The target was Nodulation protein F from Mesorhizobium.

Target sequence: MTDQLPTEILAEICKHAEPDANPITLEAKLTDLGIHSLAMADILFDLETKYGIEIETDTADTWSNLQNVGSVVEAVRALNEQ

Starting nanobody, numbered sequentially rather than by an antibody scheme: EVQLVESGGGLVQPGRSLTLSCAASGFTESPDFMGWYRQAPGKQRELVAAIDSGGTRYADSVKGRFTISRDNAKNSIYLQMNSLRPEDTALYYCALLIVYEDGGRVVATIYWGQGTQVTVSS

This is the structural model for those sequences.
Amino acid sequence: MTDQLPTEILAEICKHAEPDANPITLEAKLTDLGIHSLAMADILFDLETKYGIEIETDTADTWSNLQNVGSVVEAVRALNEQ
Amino acid sequence: EVQLVESGGGLVQPGRSLTLSCAASGFTESPDFMGWYRQAPGKQRELVAAIDSGGTRYADSVKGRFTISRDNAKNSIYLQMNSLRPEDTALYYCALLIVYEDGGRVVATIYWGQGTQVTVSS
Repeated sequence: MTDQLPTEILAEICKHAEPDANPITLEAKLTDLGIHSLAMADILFDLETKYGIEIETDTADTWSNLQNVGSVVEAVRALNEQ
Repeated sequence: EVQLVESGGGLVQPGRSLTLSCAASGFTESPDFMGWYRQAPGKQRELVAAIDSGGTRYADSVKGRFTISRDNAKNSIYLQMNSLRPEDTALYYCALLIVYEDGGRVVATIYWGQGTQVTVSS
């Protein structure tokens, strides 16, 4: 399977990044992109819709270890694989 | 080099309609999304409408009034704005996102147009 998940997650996150955040990579810290808790909630809803997954209501526990875009990719990957 | 050219802005009375156009060029890879953002004076730029492979999405404030569409043959997107209100007054930006590989790493870049002004006033 061609792994398109990093590209797709990066694209979803970038919709909410501040205008001067370029260039954006998997190593980019979410805080450096200007993504605060409200934007993160929007991103999580978008990801739930796109991948047909359910992210638990206590998103702070699930996402507390997220530091960068790559961490979000791996979290979604784990949920997609059950 | 990537270029975005917006057009169609103007001054209109409340309740009228406008169509914004954005022509994109200069990219070798398909954009991962294209969309419209707006920025009113003193406010942060906000996403208005976006289109990607998964469909369209809209800000709550414009749902039912604005429609985004795409013409892939022309690499263009459009924003049909109906029932315009004074609070829709803003500088409207076309944007696109390209994700590509640079040195074995995935890199995303958001490209912006210069903006087209929409003013809704009596």

All the structures and binding effects described here were computed, not measured.

The first trial changed the binder's alanine 108 to phenylalanine, in CDR3. The alanine lay against target Leu10 and shared a main-chain hydrogen bond with target Ile24. With this replacement, predicted affinity fell sharply. No reliable model of the complex emerged, but with the two backbones so close, there was probably no room for a ring. The starting design remained the running best.

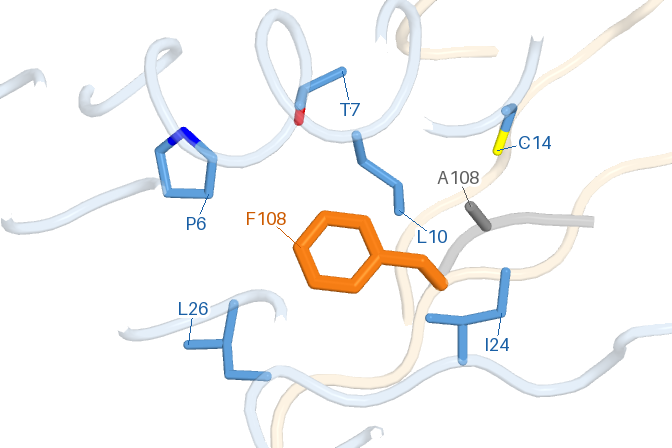
Alanine 108 to phenylalanine, with the old side chain in gray, the new one in orange, and target residues including Leu10, Cys14 and Ile24 in blue. Only one of the repeated predictions is pictured each time, with dashes for its possible hydrogen bonds; a bond that most other predictions lack is treated as absent in the text.

Next came valine 106 to leucine, also in CDR3, where the valine rested on target Leu10. The replacement was predicted to tighten binding, and the variant became the running best. Leu106 lay against target Pro6 and Thr7 instead, suggesting that its extra length reached a better nonpolar seat on the helix. Elsewhere, binder Arg57 settled against target Asp46, while binder Thr109 left target Asn22.

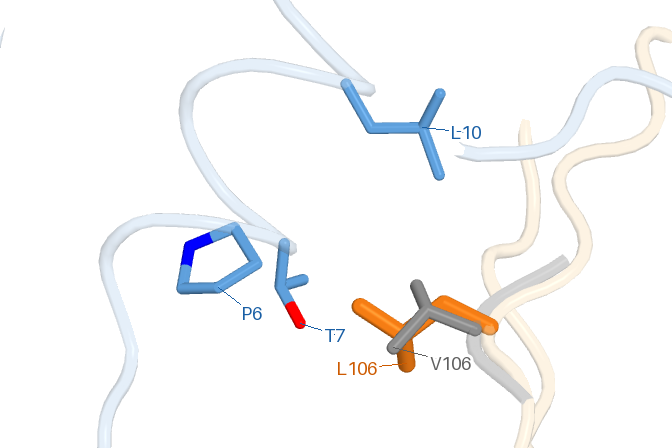
Valine 106 to leucine, beside target Pro6, Thr7 and Leu10.

The same position was then changed from leucine 106 to aspartate, putting a charge where the leucine met target Pro6 and Thr7. In the model, this variant seemed to bind less strongly than the running best. Asp106 touched target Thr7 and hydrogen-bonded to its side chain and backbone, and binder Val107 reached target Thr25, but the Pro6 contact was gone. The new bonds probably did not repay the lost packing and the cost of stripping water from a carboxylate. Leucine stayed.

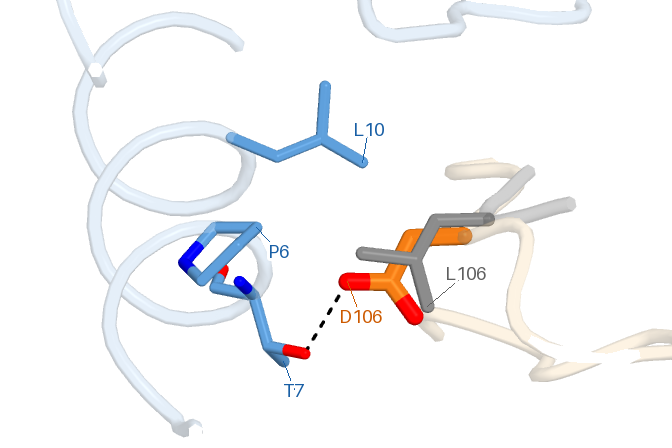
Leucine 106 to aspartate, with target Pro6, Thr7 and Leu10.

The following trial took alanine 108 to methionine, substituting a long, flexible chain for the methyl group against target Leu10. With the binder carrying it, computed affinity dropped steeply, and alanine was retained. The binder could not be placed with confidence. Flexibility apparently did not make up for added volume beside the backbone hydrogen bond to target Ile24.

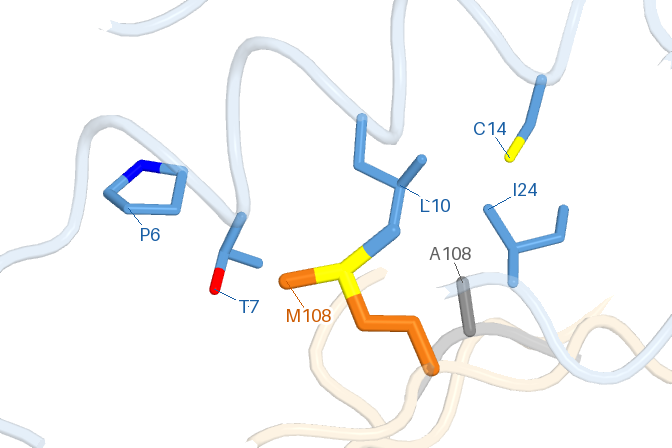
Alanine 108 to methionine, near target Leu10, Cys14 and Ile24.

At the start of CDR3, leucine 97 to phenylalanine altered a side chain that sat on target Ala11 and Cys14. Adding the ring was expected to weaken binding, so leucine was kept. Phe97 preserved both contacts and also reached target Lys15, so the contacts alone did not explain the loss. A rigid, flat ring may have fitted this stretch of helix less comfortably.

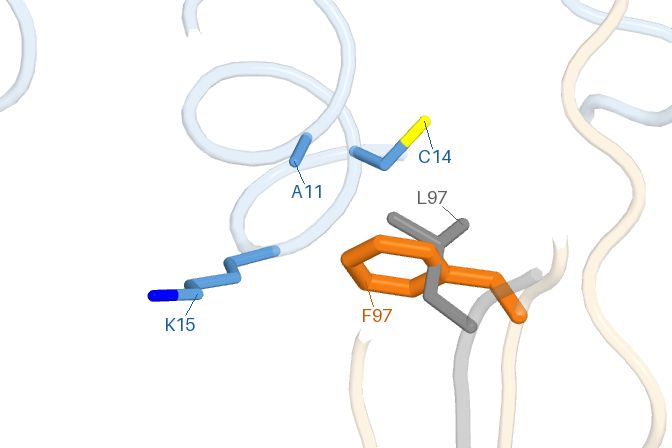
Leucine 97 to phenylalanine, with target Ala11, Cys14 and Lys15.

In CDR2, arginine 57 to serine shortened a residue that formed salt bridges with target Glu12 and Asp46 and leaned on the latter, but also lay near the like charges of target Lys15 and Lys50. The variant was predicted to bind about as strongly as the running best, which stood. Ser57 made no lasting target contact. Binder Val107 picked up target Pro23, and binder Trp112 lost its hydrogen bond to the backbone of target Pro19. The arginine's attractions and repulsions may have roughly cancelled.

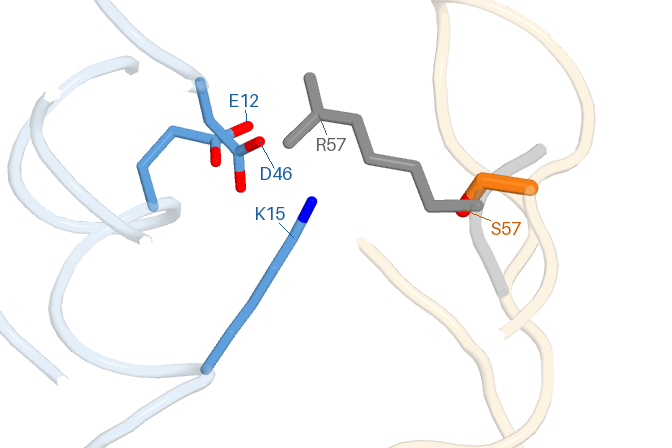
Arginine 57 to serine, with target Glu12, Lys15 and Asp46.

Arginine 57 to tyrosine then exchanged the same bridges to target Glu12 and Asp46 for a neutral aromatic group. With tyrosine in place, predicted affinity held about steady, and the running best was unchanged. The ring only grazed target His16, Asp42 and Asp46, while binder Phe33 gained contact with target Cys14. This again suggested that the arginine brought little net benefit.

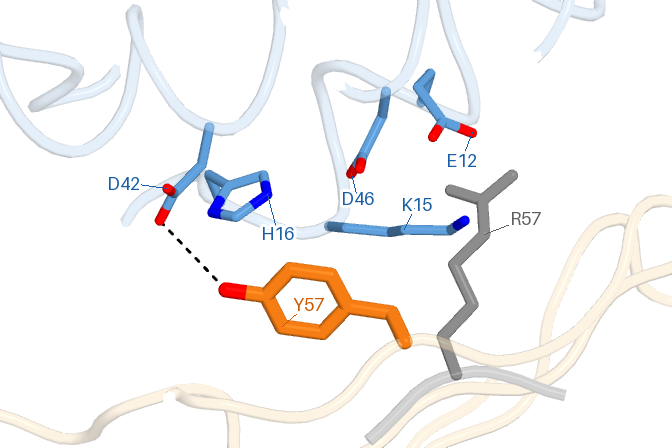
Arginine 57 to tyrosine, among target Glu12, Lys15, His16, Asp42 and Asp46.

Back in CDR3, alanine 108 to isoleucine introduced a branched side chain where the alanine touched target Leu10 and paired with the backbone of target Ile24. The replacement was predicted to make binding far weaker and was dropped. There was no trustworthy bound arrangement to inspect, although branching right next to the main chain could plausibly have forced the backbones apart.

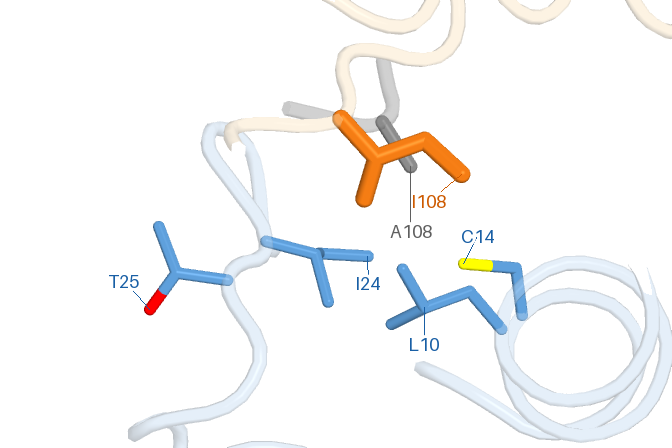
Alanine 108 to isoleucine, near target Leu10, Cys14, Ile24 and Thr25.

Isoleucine 98 to leucine involved a CDR3 residue with no persistent target contact. This variant seemed, in the calculation, to bind more strongly than the running best, and it was carried forward. Leu98 made no stable contact either, but binder Phe33 now met target Cys14, binder Ala50 met target Lys15, and binder Ile110 met target Ile24. The effect was presumably indirect: moving the side chain's branch point may have let the binding face settle more closely.

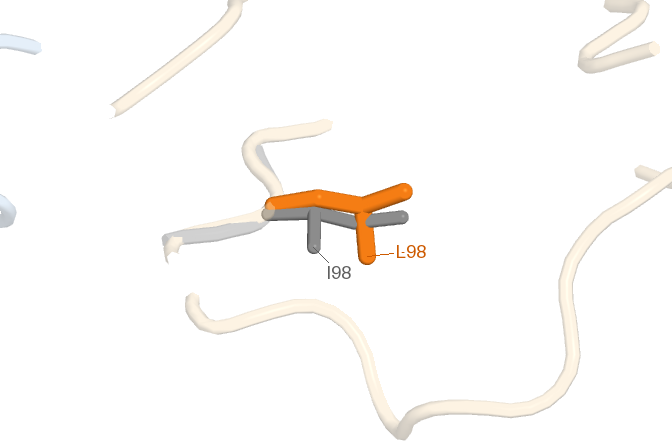
Isoleucine 98 to leucine, with no target residue near enough to be drawn.

Threonine 109 to glutamine lengthened a CDR3 residue that, in the running best, was once again resting on Asn22 in a target loop. With glutamine there, modelled affinity fell, so threonine stayed. Gln109 merely brushed target Asn22 and Pro23, and the contacts just gained by binder Phe33, Ala50 and Ile110 disappeared. Threonine favors an extended backbone and may have helped hold its neighbors in register with the loop.

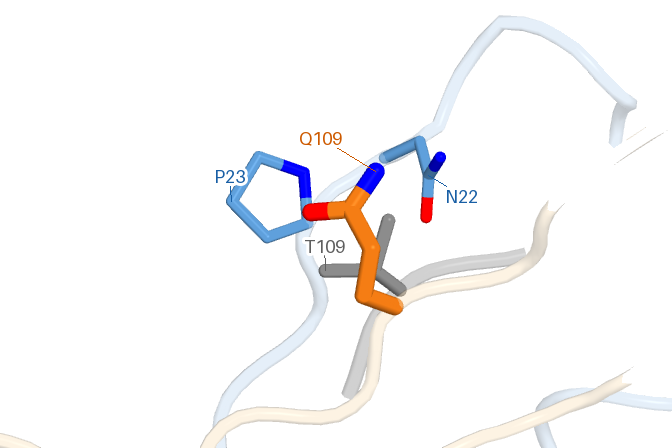
Threonine 109 to glutamine, beside target Asn22 and Pro23.

In CDR1, phenylalanine 33 to glycine removed the ring that lay over target Cys14 and Lys15. The change was expected to loosen binding and was not kept. Gly33 had no consistent contact with the target, and binder Ile110 came away from target Ile24. The ring had probably provided useful nonpolar cover for the cysteine and the hydrocarbon stem of the lysine.

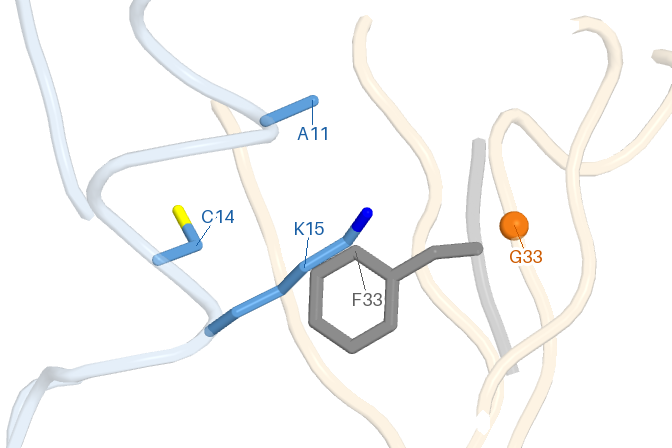
Phenylalanine 33 to glycine, with target Ala11, Cys14 and Lys15.

The next replacement was isoleucine 110 to aspartate, in CDR3. The isoleucine nestled against target Cys14 and Ile24, while its backbone hydrogen-bonded to target Asn22. The variant was predicted to bind much less strongly than the running best and was set aside. It gave no dependable structure of the complex. The likely difficulty was a charge placed on a nonpolar patch between the target's helix and loop.

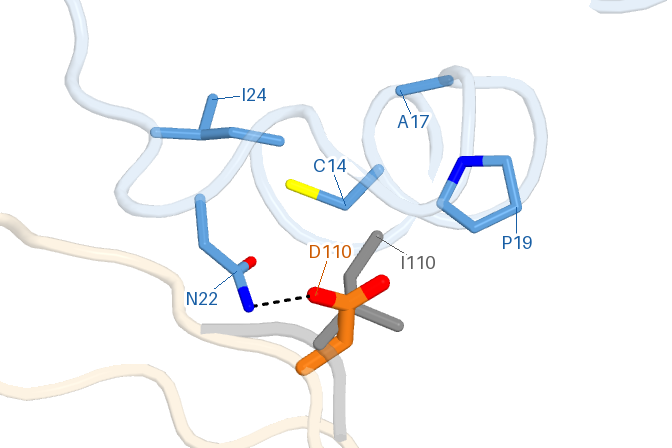
Isoleucine 110 to aspartate, near target Cys14, Asn22 and Ile24.

Arginine 57 to lysine kept the positive charge in CDR2 but changed its shape. In the running best at this point, the arginine lay against target Asp46 and formed a salt bridge with it. With lysine, predicted affinity rose, and the replacement joined Leu98 and Leu106 in the running best. Lys57 bridged to both Asp42 and Asp46 of the target. Since serine and tyrosine had each matched arginine, the gain probably reflected how well the compact ammonium group sat between these acids.

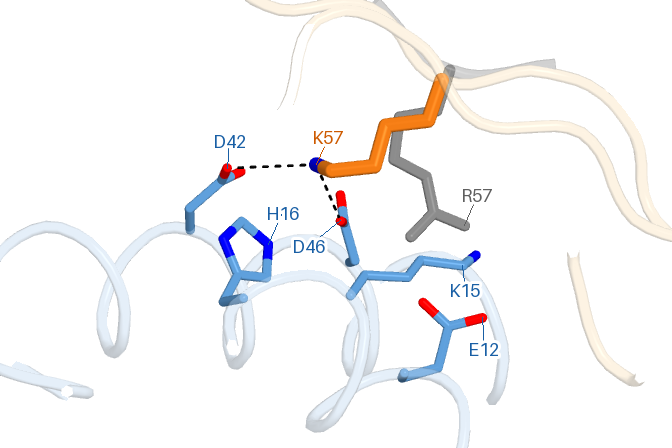
Arginine 57 to lysine, with target residues including Glu12, Asp42 and Asp46.

Alanine 108 to methionine was then tried on this updated binder, in which the alanine still touched target Leu10 and bonded to the backbone of target Ile24. Adding methionine was again computed to weaken binding greatly, and alanine stayed. No convincing complex was obtained, so the changes elsewhere had apparently opened no extra room here.

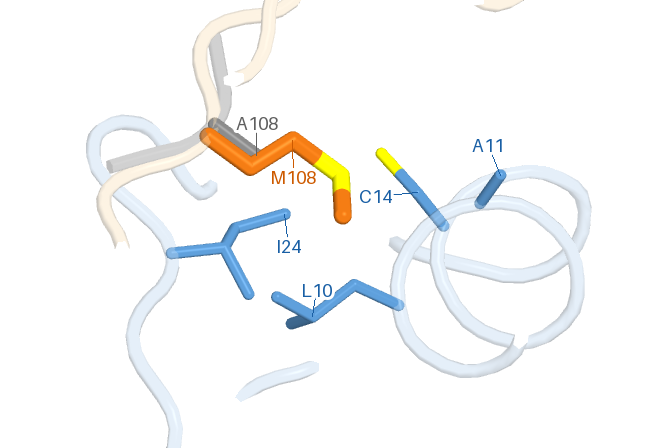
Alanine 108 to methionine, with target Leu10, Ala11, Cys14 and Ile24.

Leucine 106 to isoleucine rearranged the branching of the side chain on target Pro6 and Thr7. As modelled, the variant seemed to bind about as strongly as the running best, which kept its leucine. Ile106 retained target Pro6 and traded Thr7 for Leu10 and Leu26. This patch appeared to accept either shape of an aliphatic side chain a little larger than valine.

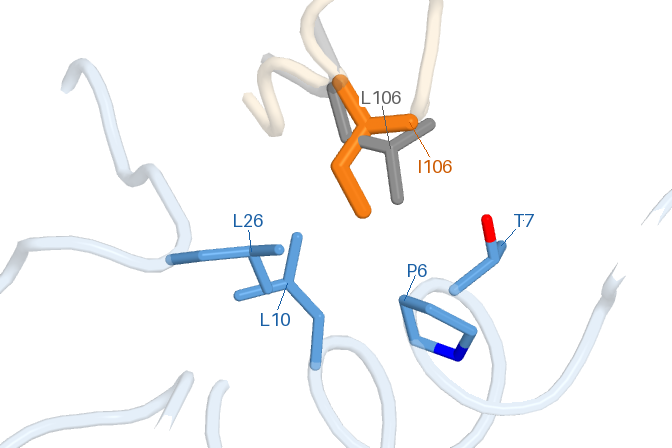
Leucine 106 to isoleucine, beside target Pro6, Thr7, Leu10 and Leu26.

Alanine 108 to tryptophan put an indole at the position touching target Leu10 and paired with target Ile24. When the binder carried it, predicted affinity fell a long way, and it was not retained. The nanobody bound in a different arrangement, with Trp108 against target Met40 and Leu66 and its backbone bonded to that of target Trp63. These contacts most likely arose because the original site could not accommodate the ring.

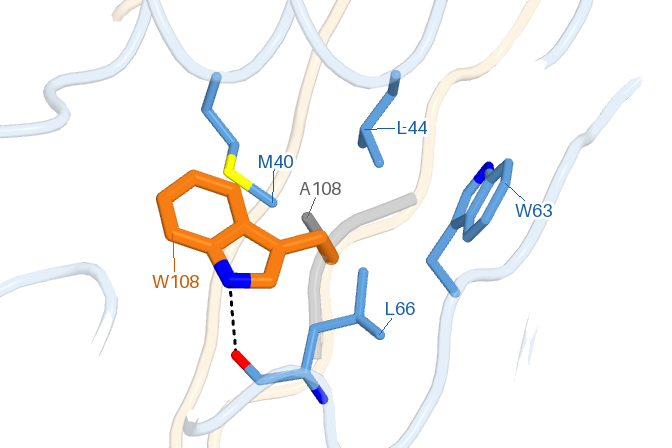
Alanine 108 to tryptophan, with the old binder superposed on the new pose, near target Met40, Leu44, Trp63 and Leu66.

Phenylalanine 33 to glutamate placed an acid where the CDR1 ring covered target Cys14 and Lys15. The replacement was predicted to make binding much weaker, so phenylalanine remained. Glu33 lay against Lys15 and formed a salt bridge with it, but no longer touched Cys14. In the binder's framework, Tyr37 lost its packing and hydrogen bond with target Lys15, and Arg45 left target Pro19. Binder Val99, Ala108 and Thr109 gained contacts with target Ala11, Cys14 and Pro23, respectively. The interface appeared to have shifted at the framework's expense, which may explain why this cost more than glycine had.

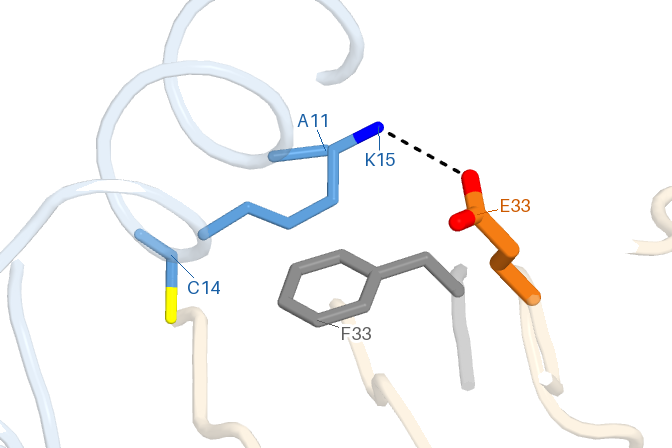
Phenylalanine 33 to glutamate, with target Ala11, Cys14 and Lys15.

Alanine 50 to arginine changed a small CDR2 residue lying against target Lys15. This variant was computed to bind far less strongly than the running best and was not adopted. Arg50 still touched the lysine but brought a positive charge close to it. Binder Asp32 gained target Ala11, whereas binder Phe33 lost target Cys14 and binder Tyr37 lost its hold on Lys15. Repulsion and crowding probably both disturbed the lysine's surroundings.

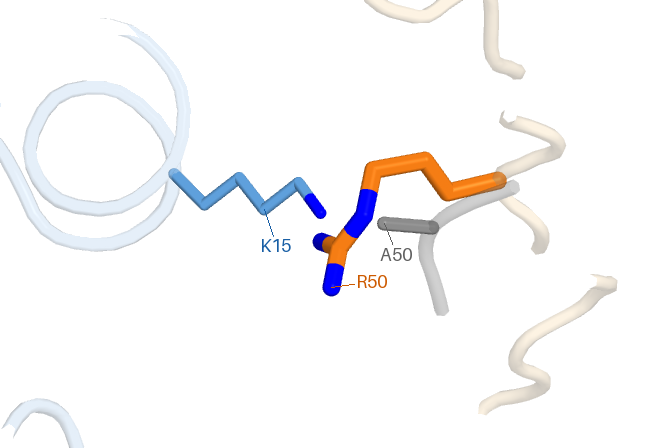
Alanine 50 to arginine, beside target Lys15.

The best design overall combined arginine 57 to lysine, isoleucine 98 to leucine and valine 106 to leucine. It was predicted to bind far more strongly than the starting nanobody, and its interface was modelled with confidence.

Final sequence: EVQLVESGGGLVQPGRSLTLSCAASGFTESPDFMGWYRQAPGKQRELVAAIDSGGTKYADSVKGRFTISRDNAKNSIYLQMNSLRPEDTALYYCALLLVYEDGGRLVATIYWGQGTQVTVSS

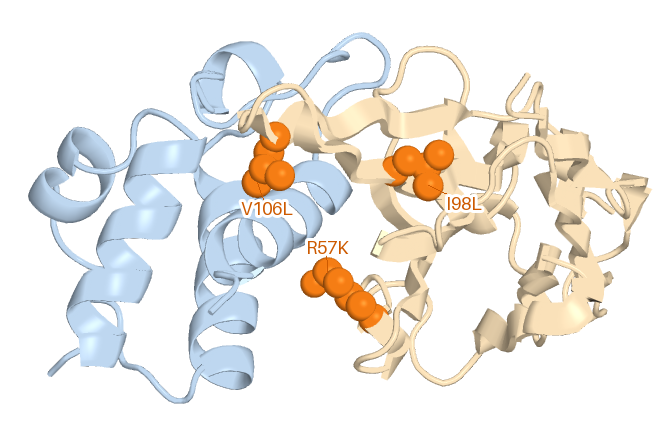
The whole final complex, with the target in pale blue, the binder in pale orange, and side chains that differ from the start as orange spheres.

Taken together, the predictions favored a CDR3 that laid closely fitting aliphatic side chains along the target helix from Pro6 to Cys14, while its backbone hydrogen-bonded to the loop at Asn22 and Ile24. On the binder, that meant leucine at 97, leucine or isoleucine at 106, isoleucine at 110 and especially alanine at 108, where every larger residue tried was heavily penalized. Leucine at 98 and threonine at 109 were also preferred, probably for supporting that fit.

Around target Lys15, the favored binder offered the ring of Phe33 and a small Ala50, along with a hydrogen bond from Tyr37 and a salt bridge from Asp52. Its Arg45 and Trp112 rested on target Pro19, and its Val99 on target Thr7, though these, like Tyr37 and Asp52, were never varied. Facing target Asp42 and Asp46, lysine did best of the residues tried at binder position 57. The predictions argued against bulk at binder position 108, phenylalanine at 97, arginine at 50, loss of the ring at 33, and acids at 33, 106 or 110, even where an acid offered a new hydrogen bond or salt bridge in exchange for nonpolar packing.